Substitutions in a minibinder against a cupin protein

The target is a cupin domain-containing protein from the Terrabacteria group.

Target sequence: MMFKKIIIPKEELQFRQDGFDNKYLINEGSRAIGLFAISKNQEIPAQISAQDVCFFIIEGNIEVMLDDKNFNMKEGELLLIPKQTAYTVKMIEDTKFLTVRM

Starting binder sequence: DEVAEKIKELEKFLDEGSFGAEEVVIALIIILQIKGGNSAKAKKAVKEIAKLFFYYENARKSGDKKKKEKYKKELLKELKEAFKAVQ

In silico complex, binder last:
């Protein structure tokens, strides 16, 4: 992990030709912070997380579908999804986002 | 190669009960969807993988070590079989 260093999240990953990349900033115990770079039209299929999840959009645009409502999220926006909530995510554009699981 | 390394990484996180296991499962699901296209078999495998991980997490949180180990093994087996089928 890169403690005590300034991180510029959008520079830590590049969009890959095969449409997916990811990187952990922290991944140990009950601390998970990750970065994703996912191509337009790809999708995280329905997931039910055992942890509270944060999505923060670094660049691009996603749609997050919950049981009771949908969100369109763009750069600089953050969504908190409580544990035991089903969600689906679709990349409306090539998107980089940060996740926190807590 | 890259998939095999991610599956090894997932096994480590599942053994540790790390919150990062879910991020690796999501990564593997997306890679499987990309490699498998819109095939019915790939979609079915993705659903089964997501279900098995959910069962693993419930067992882990409830402290049921027997079920946790069972679902870990089933999840890893399903991942290996799914990726073999799309090659």

All structures and binding outcomes here are computed predictions, and none has been measured in an experiment.

The first variant is I30N, in the binder's second helix, where the isoleucine packs against target F20. Predicted binding is greatly reduced, and the starting design remains the reference. No reliable pose emerges, probably because a polar amide is a poor partner for an aromatic ring.

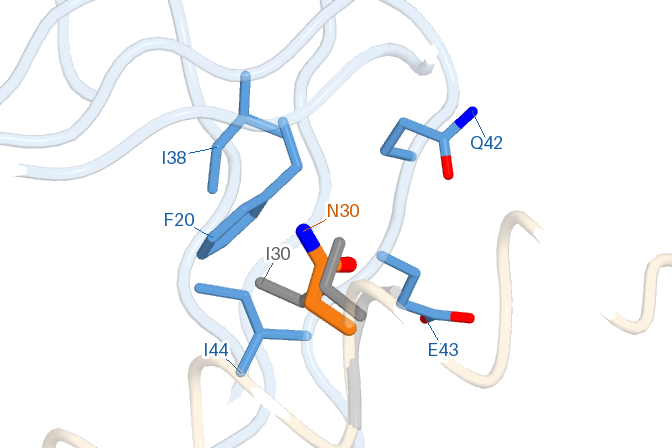
I30N beside target F20, I38 and I44, with the old side chain gray, the new one orange and target residues blue. These views use one predicted model apiece and draw its polar contacts as dashes; some don't hold up in repeat predictions, and the text doesn't count them.

F19H changes the loop before helix 2. The phenylalanine makes a backbone hydrogen bond with target G29 and lies against S30, Q51, R101 and M102. The substitution is expected to reduce affinity. Histidine keeps the backbone bond but loses target R101 and M102, which suggests that their long side chains prefer the larger, less polar ring.

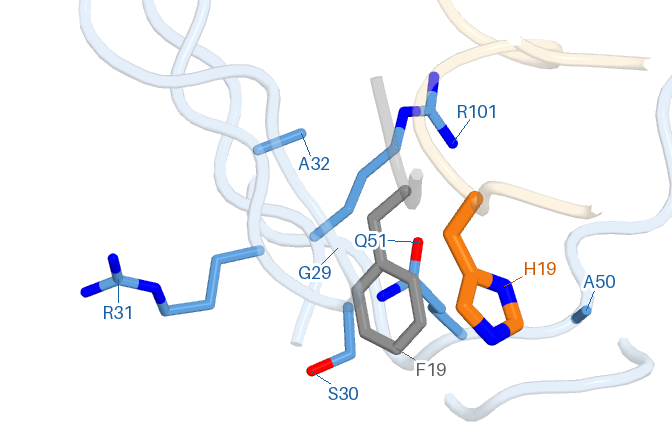
F19H with target G29, S30, Q51 and R101.

Next come E22A, I30V and E57D together. Binder E22, in helix 2, hydrogen-bonds to target S49 and Y87 and forms a salt bridge with R101; I30 touches target F20, and E57, in helix 3, touches target A50. Predicted binding is essentially unchanged, so the reference stays. Alanine only packs against target R101, while valine contacts target F20 and I44 and aspartate adds a hydrogen bond to target Q51. Losses and gains may be cancelling.

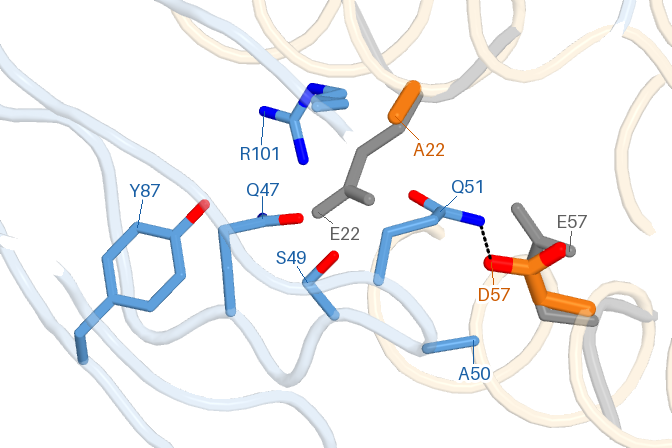
E22A and E57D with target S49, A50, Q51, Y87 and R101.

E22T replaces that same glutamate, the partner of target S49, Y87 and R101, on its own. This is expected to hurt. Threonine keeps only the packing on target R101, and binder E9 slips off target Y24. The side chain is probably too short for the polar contacts, and here no other substitution can compensate.

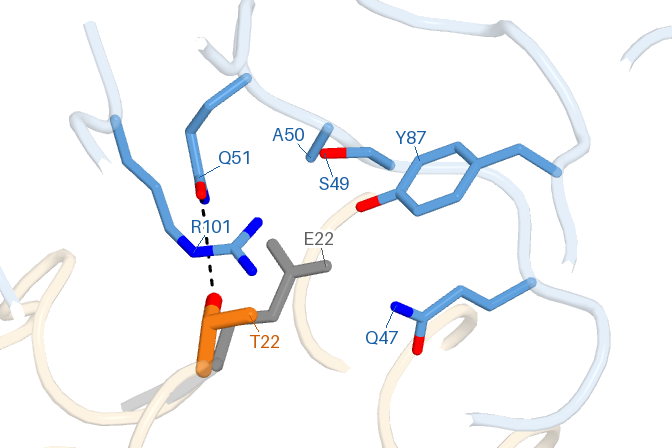
E22T with target S49, Y87 and R101.

Another variant combines E22Q, E23I and A27E in helix 2. Alongside the polar contacts of E22, binder E23 packs on target F36, hydrogen-bonds to T99 and pairs with R101, while A27 rests on target F20. The set is predicted to be severely damaging, with no dependable pose. It removes both acids from target R101 and puts a charge against F20, but the effects cannot be separated.

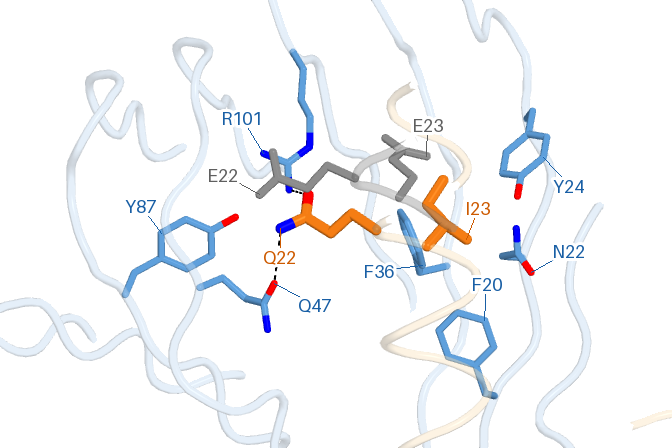
E23I and E22Q with target F36, Y87 and R101.

A27K alters only the alanine resting on target F20. Predicted binding falls sharply, and the model cannot place the binder with confidence. A long, charged side chain probably has no room where a methyl group meets the ring.

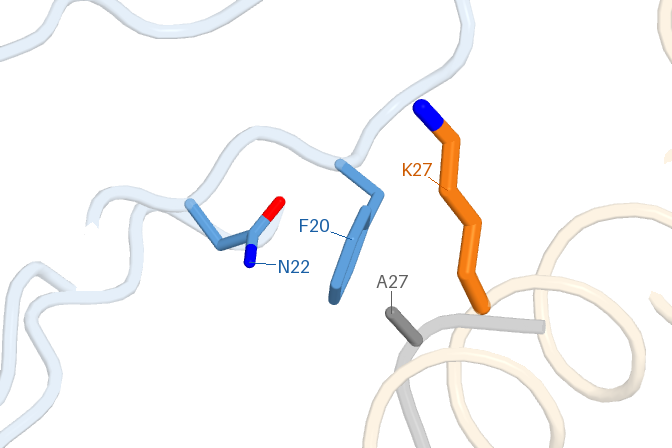
A27K with target F20 and N22.

Farther along helix 2, I34V shortens an isoleucine that packs against target G19 and Q42. It is expected to reduce affinity greatly. Valine merely grazes target D18 and Q42, so the extra carbon of isoleucine seems necessary to reach this surface.

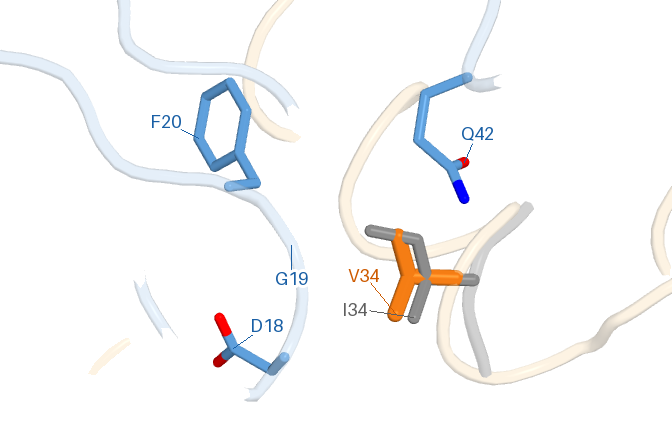
I34V with target D18, G19 and Q42.

E22Q now appears alone, swapping the acid that binds target S49, Y87 and R101 for its amide. Predicted binding is improved, and this variant becomes the reference. Glutamine gives up the salt bridge and the bonds to S49 and Y87, but hydrogen-bonds to target R101 and the backbone of I48 and A50. The likely advantage is that an amide of the same length can donate to backbone carbonyls, which a carboxylate cannot. This also points to E23I or A27E as the trouble in the earlier combination.

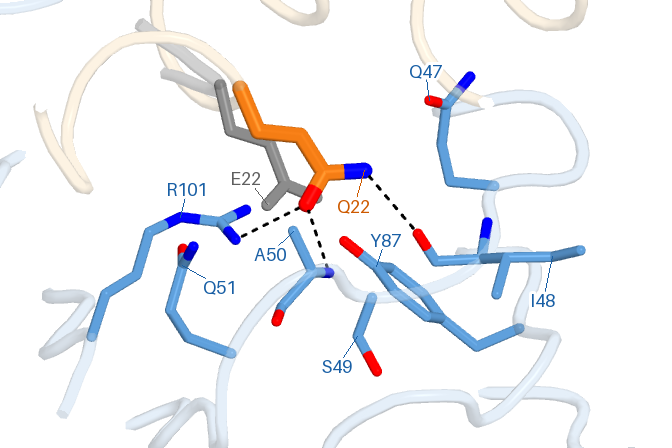
E22Q with target I48, S49, A50, Y87 and R101.

A27Y puts an aromatic side chain in place of the alanine against target F20. This is predicted to be very damaging, and no credible pose is found. Since both lysine and tyrosine disrupt the modelled complex, size is the simplest explanation.

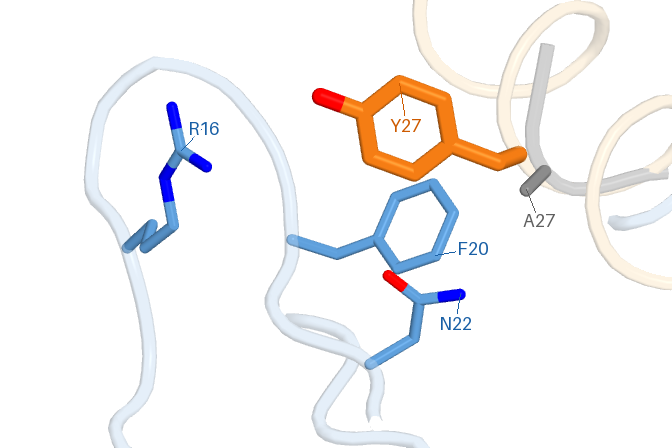
A27Y with target R16, F20 and N22.

E23D shortens the acid that contacts target F36, T99 and R101. The change is expected to enhance affinity and joins E22Q in the reference. Aspartate keeps all those interactions, and binder F13 gains packing on target Y24. The contacts say little about why, though a less flexible side chain may hold the same salt bridge at lower cost.

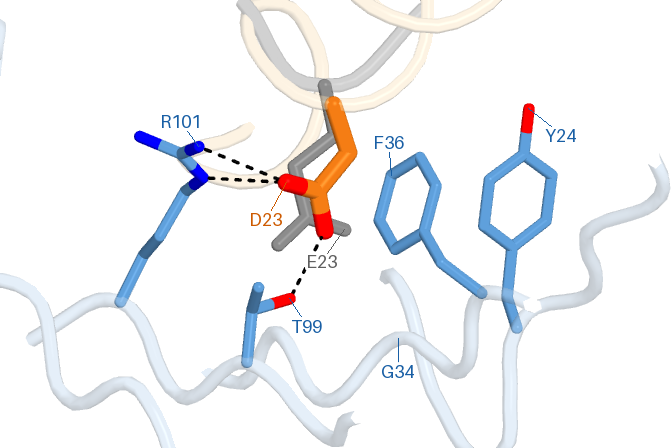
E23D with target F36, T99 and R101.

F19A, V46Q and E57D are then made together. Binder F19 spans target S30, Q51, R101 and M102, while in helix 3 V46 touches target P45 and E57 touches target A50. Predicted binding is much reduced. Alanine retains the backbone bond to target G29 but packs only on S30 and R31, and the other two new residues hardly reach their partners. Losing the ring plausibly contributes, given F19H, although its share is unknown.

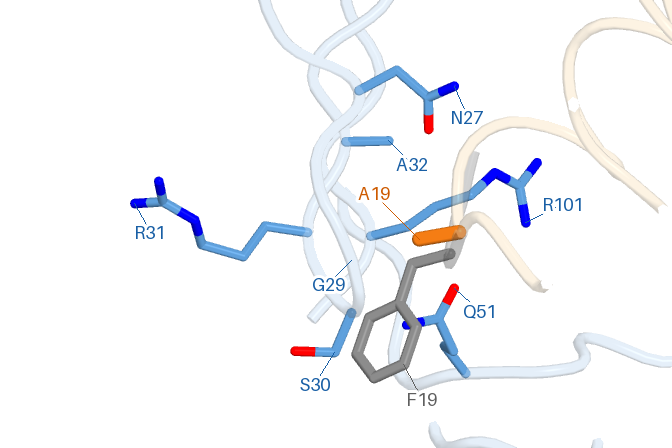
F19A with target G29, S30, R31, Q51 and R101.

K61L replaces a helix 3 lysine that hydrogen-bonds to the backbone of target A50. It is expected to hurt. Leucine packs on A50 but cannot make that bond, and binder Q22 also loses its bond to A50, engaging target S49 instead. This stretch of backbone appears to prefer hydrogen-bond donors to nonpolar cover.

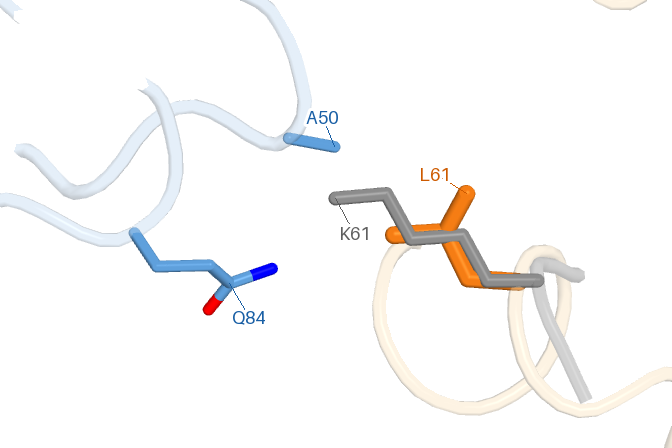
K61L with target A50 and Q84.

Q22Y, I29L and I34V all fall in helix 2. Binder Q22 bonds to target Q47, R101 and the I48 and A50 backbone; I29 touches target P45, and I34 touches target G19 and Q42. A large drop in affinity is predicted. Tyrosine bonds to target A50 and Q51 but not I48 or R101, leucine stays on target P45, and valine again falls short. I34V was very costly alone, so the other two cannot be judged.

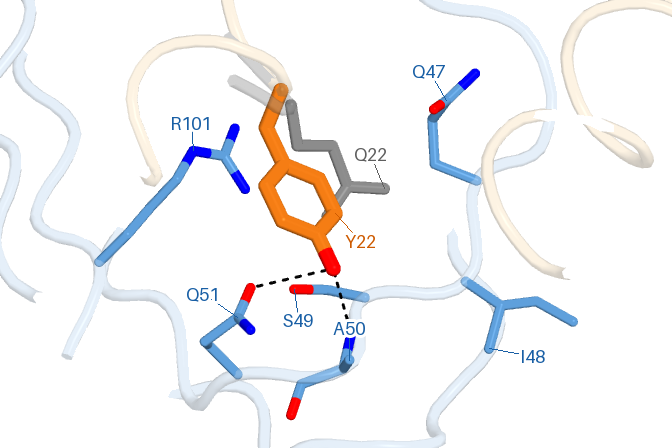
Q22Y with target I48, S49, A50, Q51 and R101.

F54Y adds a hydroxyl to a helix 3 ring that packs on target I48. It is predicted to be tolerated, without displacing the reference. Tyrosine keeps the same packing, and the hydroxyl apparently neither helps nor obstructs.

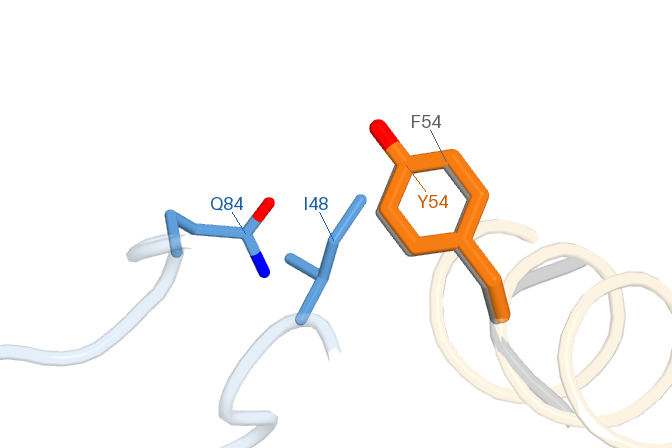
F54Y with target I48 and Q84.

S18D, F19D and D23E form the next variant. Binder S18, in the loop, hydrogen-bonds to target N27; F19 lies between target S30, Q51, R101 and M102; and D23 binds target F36, T99 and R101. Predicted binding is drastically reduced, leaving no trustworthy pose. Glutamate at 23 supported a complex earlier, so the loop aspartates are the likelier cause, perhaps because charge substitutes poorly for aromatic packing.

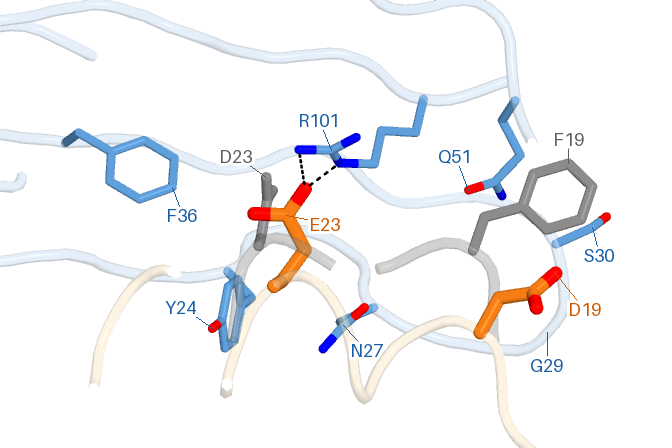
D23E and F19D with target G29, S30, F36 and R101.

N58D changes a helix 3 asparagine that only brushes target Q84. No real change in affinity is expected, and the substitution is not kept. Aspartate makes no persistent target contact, consistent with a peripheral position.

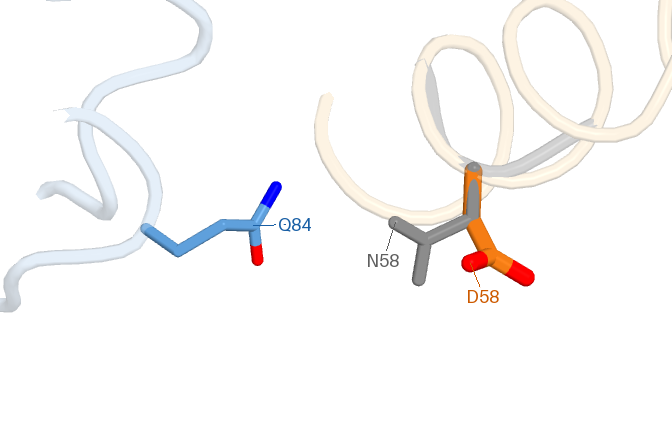
N58D with target Q84.

F53N replaces a helix 3 phenylalanine that packs on target A50. Predicted binding is reduced. Asparagine scarcely touches target Q47, binder Q22 loses its bonds to the target I48 and A50 backbone, and binder I26 leaves target Q47. The ring may therefore support its neighbors as well as making its own contact.

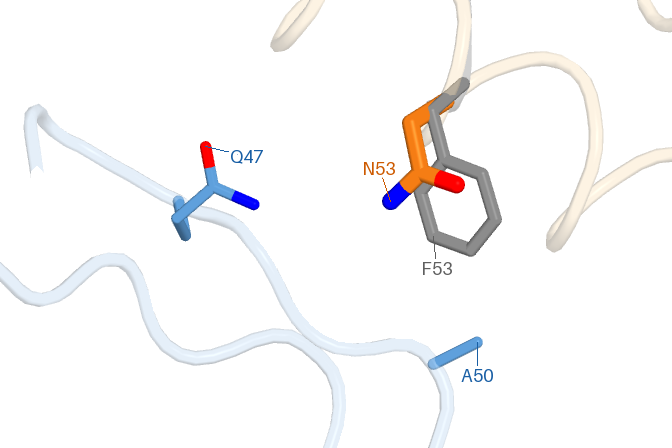
F53N with target Q47 and A50.

F19T, V24F and I30F redistribute the aromatic side chains. Binder F19 reaches target R101 and M102, V24 packs on target Y24, and I30 packs on target F20 and I38. The combination is expected to reduce affinity. The pose shifts, and both new rings find broad contact, binder F24 around target F20 and F36 and binder F30 around target I38 and I44. However, threonine misses target R101 and M102, binder I29 leaves target P45, and Q22 loses its bond to target A50. The added bulk may be pushing the binder off these contacts.

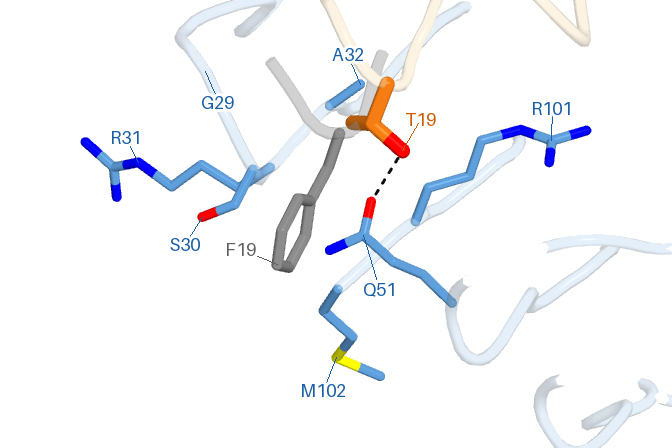
F19T with target G29, S30, Q51, R101 and M102.

V24A, E57D and A59Y are also made together. Binder V24 packs on target Y24, E57 packs on target A50, and A59, in helix 3, has no lasting target contact. They are predicted to be advantageous, and all enter the reference. The backbone of binder A24 hydrogen-bonds to target Y24, aspartate only skims target A50, Q51 and Q84, and the new tyrosine stays clear of the target. A smaller residue at 24 may let the helix settle closer, but no single substitution can be credited.

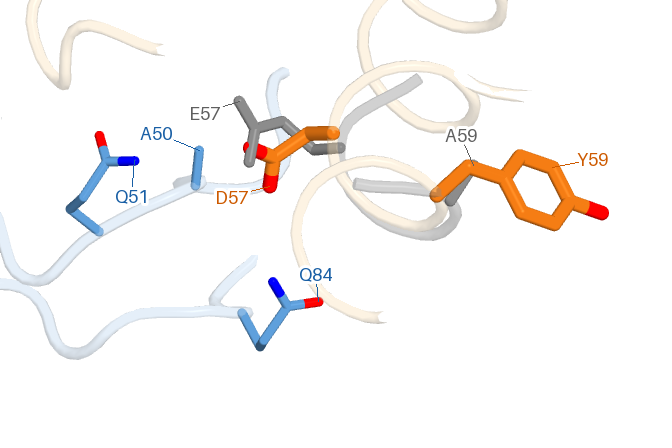
E57D and A59Y with target A50, Q51 and Q84.

This last variant is the best overall. It carries E22Q, E23D, V24A, E57D and A59Y, has a confidently modelled interface, and is predicted to bind far better than the starting design.

Final binder sequence: DEVAEKIKELEKFLDEGSFGAQDAVIALIIILQIKGGNSAKAKKAVKEIAKLFFYYDNYRKSGDKKKKEKYKKELLKELKEAFKAVQ

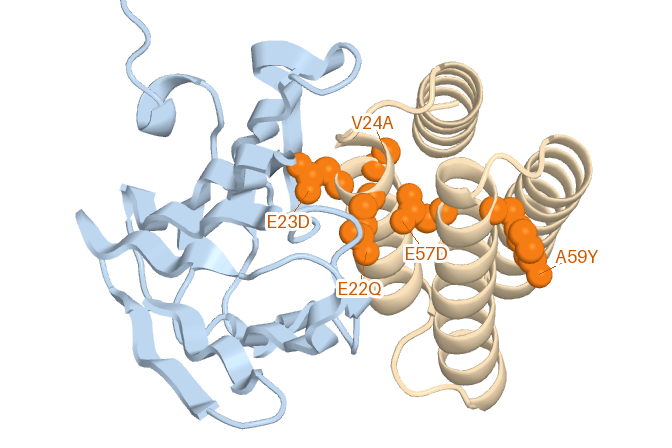
The final complex, with the target pale blue, the binder pale orange and side chains that differ from the start as orange spheres.

Against this target, the predictions favor a helix with closely fitted nonpolar side chains around target F20: alanine at binder position 27, isoleucine or possibly valine at 30, and the full reach of isoleucine at 34 toward target G19 and Q42. Near target R101 they favor phenylalanine at binder 19, glutamine at 22 to bond with the target I48 and A50 backbone, and aspartate at 23 for the salt bridge. Helix 3 does best with aromatic rings at 53 and 54 and lysine at 61 to bond with target A50, while 58 seems to matter little. Alanine at binder 24 is supported only in combination. The changes predicted to be worth avoiding are bulk at 27, a polar residue at 30 or 53, shortening at 34, loss of the phenyl ring at 19, and replacing the hydrogen-bond donor at 61 with a nonpolar side chain.